Designing a minibinder against a lipid/polyisoprenoid-binding YceI-like domain-containing protein

The target is the YceI-like domain-containing protein of Polaribacter sp. HL-MS24.

Target sequence: MKRMLILFSSVAFTFLLSCEKDSEPNCPPPTGEMIAQINDTIVWDFKYVYFRRWSDTEVADQWADSSIGISSEFTNAGCELEISIHFDNISQTLNQQKLVKRIFEDNHPSQFQPQSVFNTWNVDALTEKFDLYESEPAWIQLSEITEDKVKGIFQGTYVYRQSTFRFWNLPDTLRFNNVSFEAILFVPPND

Starting binder: SDDEIEQIFEAYHRDDEYDDDEDDKIVYVFIKTKKGNVYKVKIHKKNGEYEILDVKQVKKGKQ

In silico complex, binder last:
Amino acid sequence: MKRMLILFSSVAFTFLLSCEKDSEPNCPPPTGEMIAQINDTIVWDFKYVYFRRWSDTEVADQWADSSIGISSEFTNAGCELEISIHFDNISQTLNQQKLVKRIFEDNHPSQFQPQSVFNTWNVDALTEKFDLYESEPAWIQLSEITEDKVKGIFQGTYVYRQSTFRFWNLPDTLRFNNVSFEAILFVPPND
Amino acid sequence: SDDEIEQIFEAYHRDDEYDDDEDDKIVYVFIKTKKGNVYKVKIHKKNGEYEILDVKQVKKGKQ
């Protein structure tokens, strides 16, 4: 970080006038469904509920076979809120499984309990992370897994990670209690 | 004017094309001031050199 300070002090004013392309609204089209009551008070409508399969070998996702992404707009500017859940074997979650903190490490195990994190974004830049608080009950159970759809219920409490950048006026604790969802298969665009 | 820097934060960039090349990548830095102004700086890091591509005010503070 120290080397970045020198760059900012010398040039910040001159670039305020520059014309720079900014065309990165990256929310997918609305799909799936999740309406959640957060902290037993605020109702959020998550408009982008999808799942992805990572079973192909070029992704090198030996630590995840599937993921569920749950995103919403917080402002008119795109998908600022993002819950992700990663599975080593999603079919095992037809039985209730403990939900645990998302791990990004070089030695990530290939077998793990479903992992989740709540992230926030300013367009393409990550701002806040909220980690799953393991002292509160956290679990996920799927009721349906089909070729193009996943349905389930999850519960978890996410707590703001102090080392990240506070940008949105969110509470430090985000509690999701017995939240039902339907996630639709994400198909990457073809060339 | 007299608006001191309170925080400088290097943010992870969502790469929507391919994986990051350590010698050629985009980096974002947020600068937050005591008055609550927030600036987002887009930086191209290439071969150990830094080029500022853009600076935007993304949050307006109090006057």
């Amino acid at each position: 970080m120290k080397r970045m300070l020198i760059l900012f002090s010398s040039v910040a004013f001159t670039f305020l006038l520059s014309c720079e392309k900014d065309s990165e609204p990256n929310c997918p089209p609305p799909t799936g469904e999740m309406i959640a009551q957060i902290n037993d008070t605020i109702v959020w409508d998550f408009k982008y509920v999808y799942f992805r399969r990572w079973s192909d070998t070029e992704v090198a996702d030996q630590w995840a076979d599937s993921s569920i992404g749950i995103s919403s707009e917080f402002t008119n500017a795109g998908c600022e809120l993002e819950i992700s859940i990663h599975f080593d074997n999603i079919s095992q979650t037809l039985n209730q499984q403990k939900l645990v903190k998302r791990i990004f490490e070089d030695n990530h195990p290939s077998q793990f309990q479903p992992q989740s994190v709540f992230n926030t974004w300013n367009v393409d830049a990550l701002t806040e992370k909220f980690d799953l608080y393991e002292s509160e009950p956290a679990w996920i159970q799927l009721s349906e897994i089909t070729e193009d759809k996943v349905k389930g219920i999850f519960q978890g409490t996410y707590v703001y990670r102090q080392s990240t950048f506070r940008f949105w006026n969110l509470p430090d604790t985000l509690r999701f209690n017995n939240v039902s969802f339907e996630a639709i298969l994400f198909v990457p665009p073809n060339d | 004017s007299d608006d001191e820097i309170e925080q400088i934060f290097e943010a992870y960039h969502r790469d929507d094309e391919y994986d990051d090349d350590e010698d050629d990548k985009i980096v974002y830095v947020f600068i937050k001031t005591k008055k609550g102004n927030v600036y987002k700086v887009k930086i191209h890091k290439k071969n150990g050199e830094y080029e500022i591509l853009d600076v935007k005010q993304v949050k307006k503070g109090k006057q």

All structures and binding outcomes here are computed predictions, and none comes from an experiment.

1. How does Y12H/R14E, in a binder loop, compare with the starting design? Prediction: The calculation disfavors it. H12 keeps the backbone hydrogen bond to target L126 but lacks tyrosine's contact with target W121. E14 loses arginine's packing and backbone hydrogen bond with target D124, and the binder shifts. Repulsion between the two acidic side chains is plausible, though either edit could be responsible.

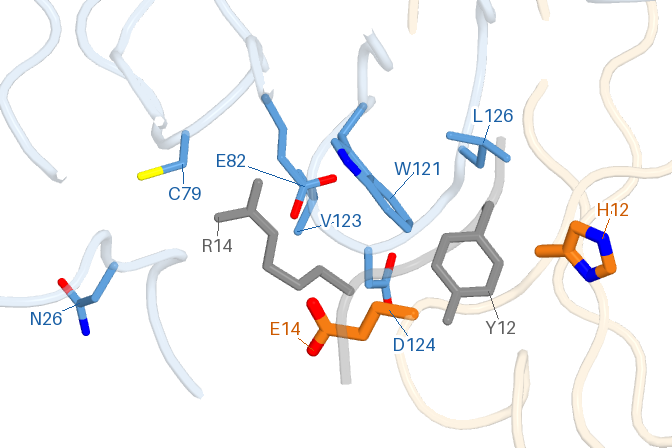
Y12H/R14E near target W121, D124 and L126, with old side chains in gray, new ones in orange and target residues in blue. These views use one predicted model apiece and draw its polar contacts as dashes; the text follows the consensus of the predictions, so the two can differ.

2. What does F9W/D54N do in the binder's first and fourth strands? Prediction: This mutant is disfavored. W9 lies against target T164 and F165 just as phenylalanine does, while N54 adds only a glancing contact with target E20. These contacts do not explain the decline.

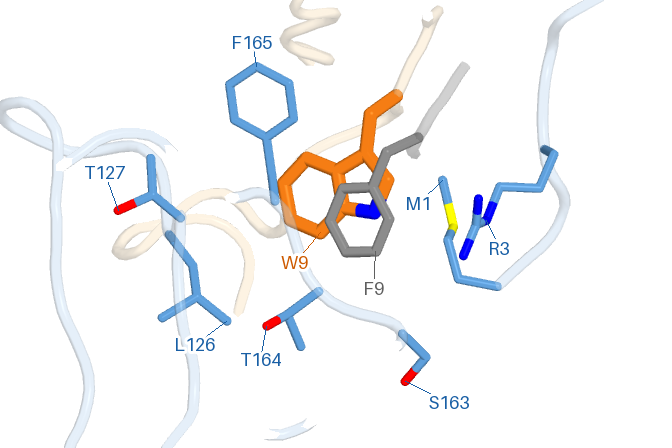
F9W beside target T164 and F165.

3. How does F30M/K45Q fare in the second and third strands? Prediction: The calculation is indifferent, so the starting design stays. Binder F30 touches target N122, A125, T127 and F165, whereas methionine keeps only F165. Position 45 has no stable contact either way. In the shifted pose, binder R14 gains hydrogen bonds to the backbone of target C79 and V123, which may offset the lost packing.

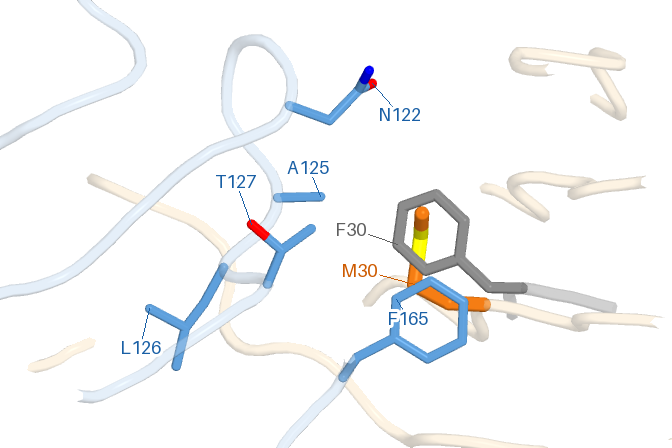
F30M among target N122, A125, T127 and F165.

4. What follows from Y28N/K40Y in those same strands? Prediction: The pair is disfavored by the calculation. Binder Y28 hydrogen-bonds to target D124, and binder K40 forms a salt bridge with that aspartate and hydrogen bonds to target N122. After the edits the binder shifts, N28 has no lasting contact, and Y40 merely rests against target A125. Dismantling this polar network probably accounts for the cost.

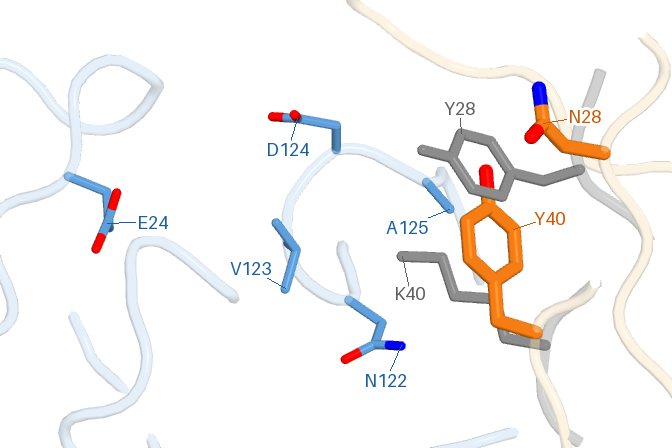
Y28N/K40Y near target N122, D124 and A125.

5. What happens when F9I/R14E alters both the first strand and the loop? Prediction: It is strongly disfavored. I9 keeps target F165 but loses T164. E14 leaves target W121 and D124 for F104 and a salt bridge with K129, while binder Y12 loses its backbone hydrogen bond to target L126. The new charge pair apparently cannot make up for the displaced loop.

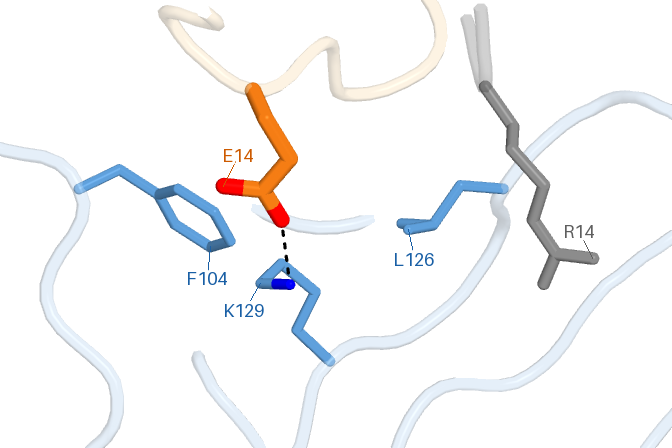
R14E with target F104, L126 and K129.

6. How does the calculation treat D54R/K59E in the fourth strand? Prediction: It strongly disfavors the mutant. Binder K59 lies against target F167 and hydrogen-bonds to its backbone. Glutamate, whose side chain cannot donate such a bond, only grazes F167, and R54 just brushes target K21 and S23. The binder shifts, and its Q7 and K32 lose target F165, suggesting a loosened hold on both aromatic rings.

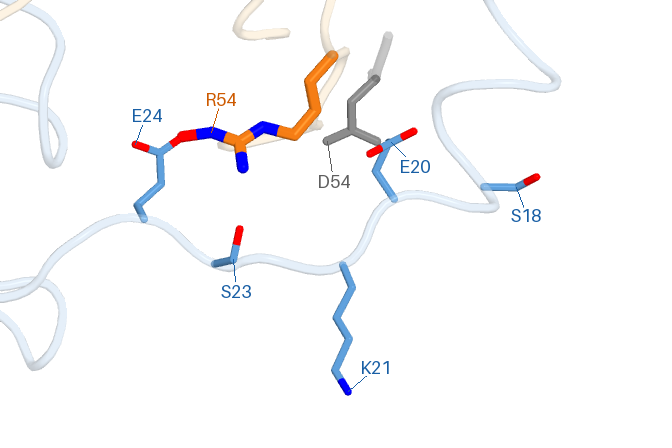
D54R near target E20, K21 and S23.

7. What is the effect of I31V/D54E in the second and fourth strands? Prediction: It is neither favored nor disfavored, and is not kept. The smaller V31 still touches target F8, and position 54 still has no regular partner. Binder V29 gains contact with target M4, while binder K32 loses its hydrogen bond to the backbone of target R166.

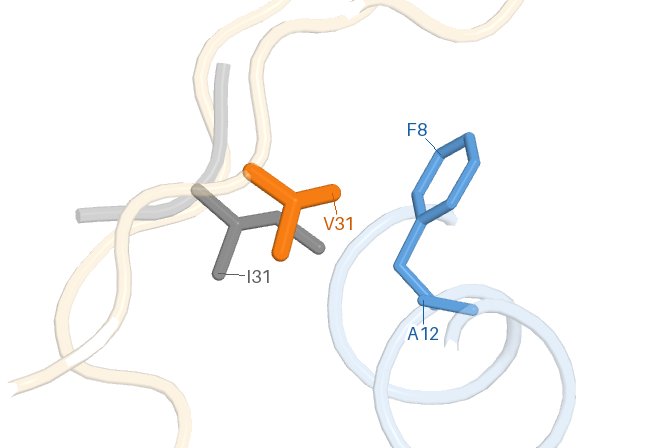
I31V beside target F8 and A12.

8. How does E10I/D16R, in the first strand and the helix, perform? Prediction: It is favored by the calculation and becomes the best design so far. Neither position contacts the target consistently, before or after. Elsewhere, binder R14 gains hydrogen bonds to the backbone of target C79 and V123, and binder Y12 loses target W121. Reducing the binder's negative charge may suit a site with several acidic residues, but the two edits cannot be separated.

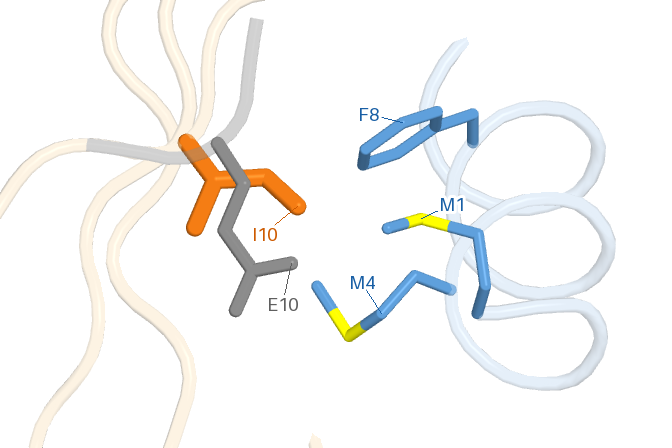
E10I with target M1, M4 and F8.

9. With E10I/D16R carried forward, what does I8V/Y12P do? Prediction: The calculation favors it, making it the best design so far. Position 8, in the first strand, stays without a stable contact. In the loop, P12 preserves tyrosine's packing and backbone hydrogen bond with target L126. The pose adjusts, and binder R16 now forms a salt bridge with target D61. Proline may stiffen the loop in a useful shape, although V8 could also contribute.

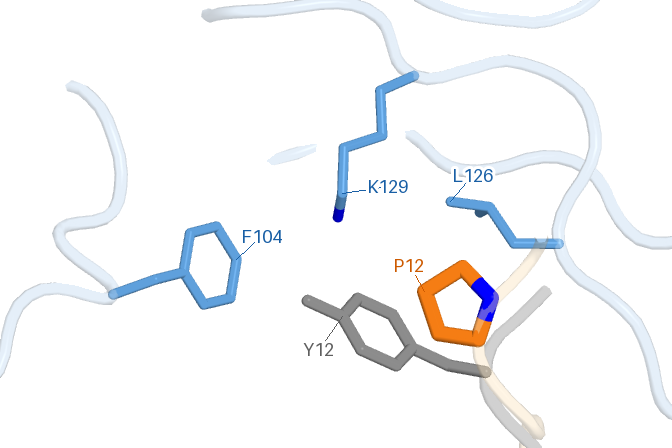
Y12P near target F104, L126 and K129.

10. Added to those four edits, how does R14Y/V58T fare? Prediction: The mutant is strongly disfavored. Binder R14 engages target C79, W121, V123 and D124, whereas tyrosine only skims L126 in a shifted pose. T58, in the fourth strand, retains valine's contact with target F167, so losing the arginine is the likelier cause.

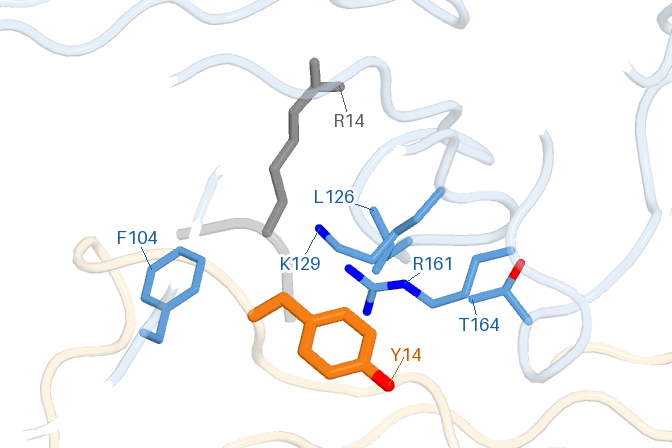
R14Y with target F104, L126 and K129.

11. What comes of Q7Y/V38K in the first and third strands? Prediction: The calculation weighs heavily against it. Both positions keep target F165 and add hydrogen bonds to the target backbone, Y7 at S163 and T164, and K38 at R166. However, position 38 loses target F167, binder K59 loses its hydrogen bond there, and binder R16 parts from target D61. The added bonds seem a poor trade for the earlier seating.

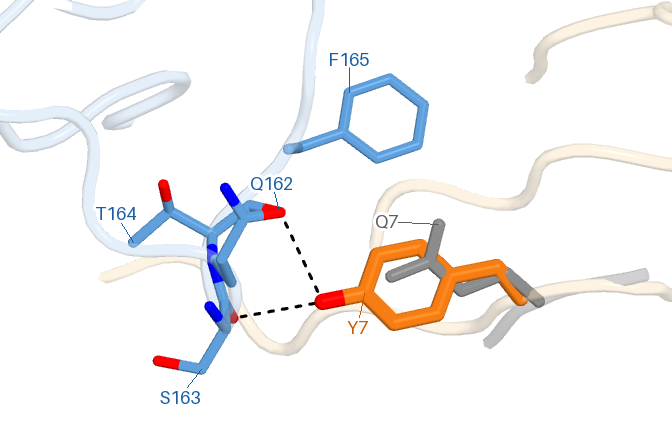
Q7Y beside target S163, T164 and F165.

12. How does R14W/K46D, in the loop and third strand, compare with the best design so far? Prediction: It is disfavored by a wide margin. The binder adopts a different pose, with W14 making only faint contact with target F104 and position 46 still unengaged. A bulky ring apparently cannot replace arginine's reach and multiple hydrogen-bond donors, though the added negative charge may matter too.

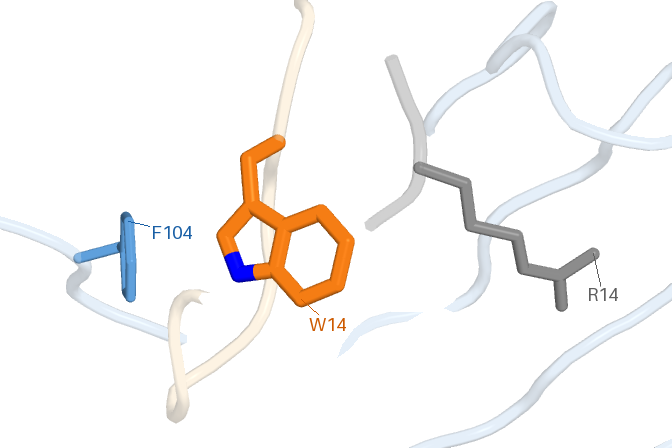
R14W with target F104.

13. What does Q7N/A11Y do in the first strand? Prediction: This pair is strongly disfavored. The shorter N7 loses target F165. Where alanine lightly touches target A125 and L126, Y11 presses against L126, T127, T164 and F165 and adds hydrogen bonds to the target backbone. The binder sits differently, suggesting that the large ring fits only by disrupting the wider interface.

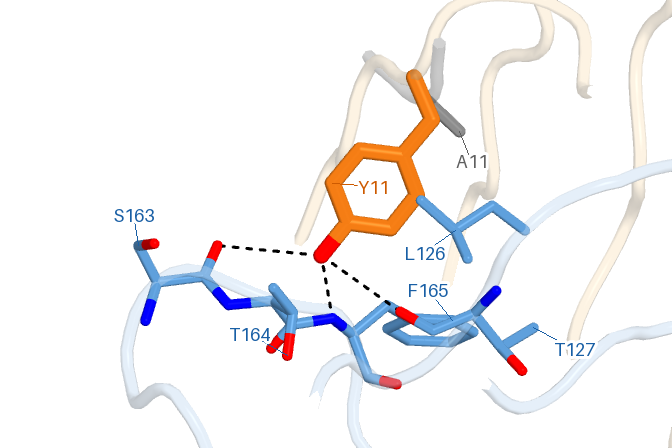
A11Y among target L126, T127, T164 and F165.

14. How is Q7H/F9Y, in the same strand, received? Prediction: The calculation strongly disfavors it. H7 still meets target F165, and Y9 still meets T164 and F165. The binder shifts and its R16 loses the salt bridge to target D61, but the local contacts do not explain so large a decline.

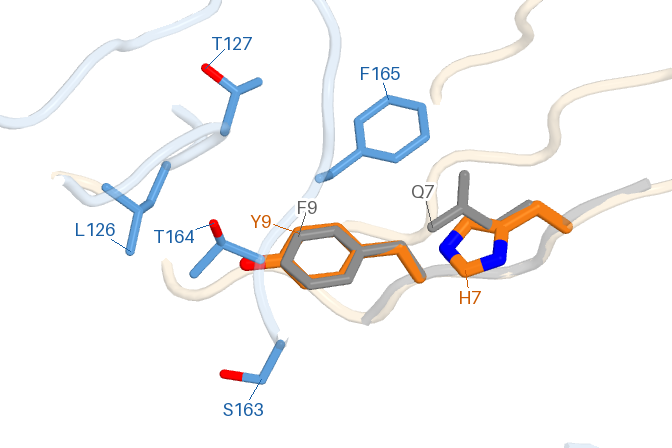
Q7H/F9Y near target S163, T164 and F165.

15. What results from Q7E/P12V in the first strand and loop? Prediction: It is disfavored. E7 keeps target F165, and V12 keeps the packing and backbone hydrogen bond with target L126. As the pose shifts, binder R14 loses its packing against target C79 and binder R16 its salt bridge with target D61. A more flexible loop or the extra negative charge could be responsible.

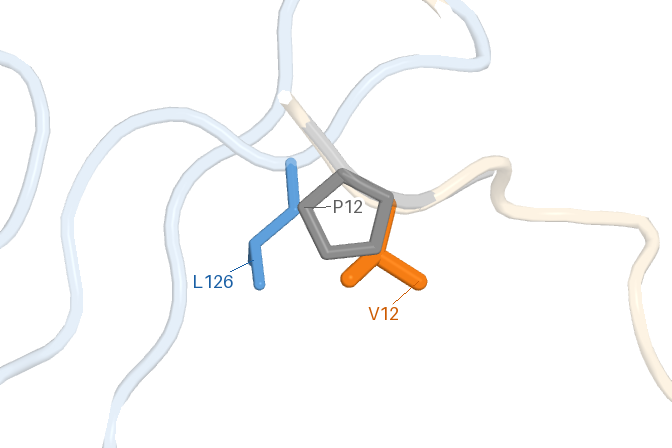
P12V beside target L126.

The best design overall is mutant 9, which carries I8V/E10I/Y12P/D16R and is favored over the start, with a confidently predicted interface.

Final binder: SDDEIEQVFIAPHRDREYDDDEDDKIVYVFIKTKKGNVYKVKIHKKNGEYEILDVKQVKKGKQ

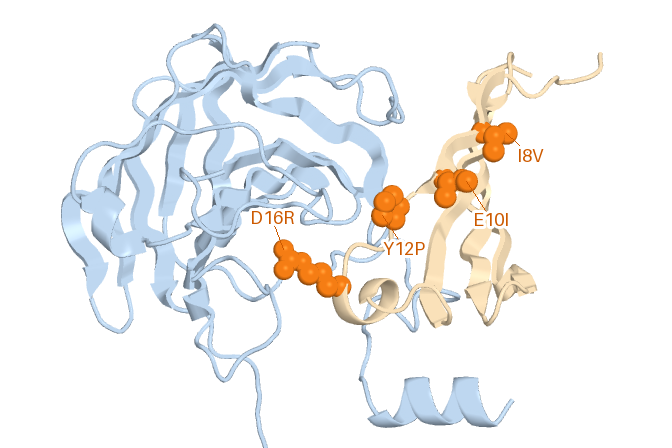
The final complex, with the target in pale blue, the binder in pale orange and side chains that differ from the start as orange spheres.

The predictions favor a binder that meets the region around target D124 with hydrogen-bond donors and positive charge. That means arginine at binder position 14, where every mutant carrying a replacement is disfavored, supported by Y28 and K40, which are tested only together. They also favor binder P12 against target L126 and binder R16 opposite target D61, though each arrives with a companion edit.

At target F165 and F167, the favored design offers hydrophobic side chains at binder F9, F30, V38 and V58, flanked by Q7, K32 and K59. Methionine appears tolerated at position 30, as do conservative edits at 31 and 54. The predictions argue against acidic or aromatic residues at binder position 14 and, with less certain attribution, against glutamate at 59, lysine at 38, a large ring at 11, or replacing Q7 or F9. New local contacts are no reason to accept an edit that unseats the rest of the modelled interface.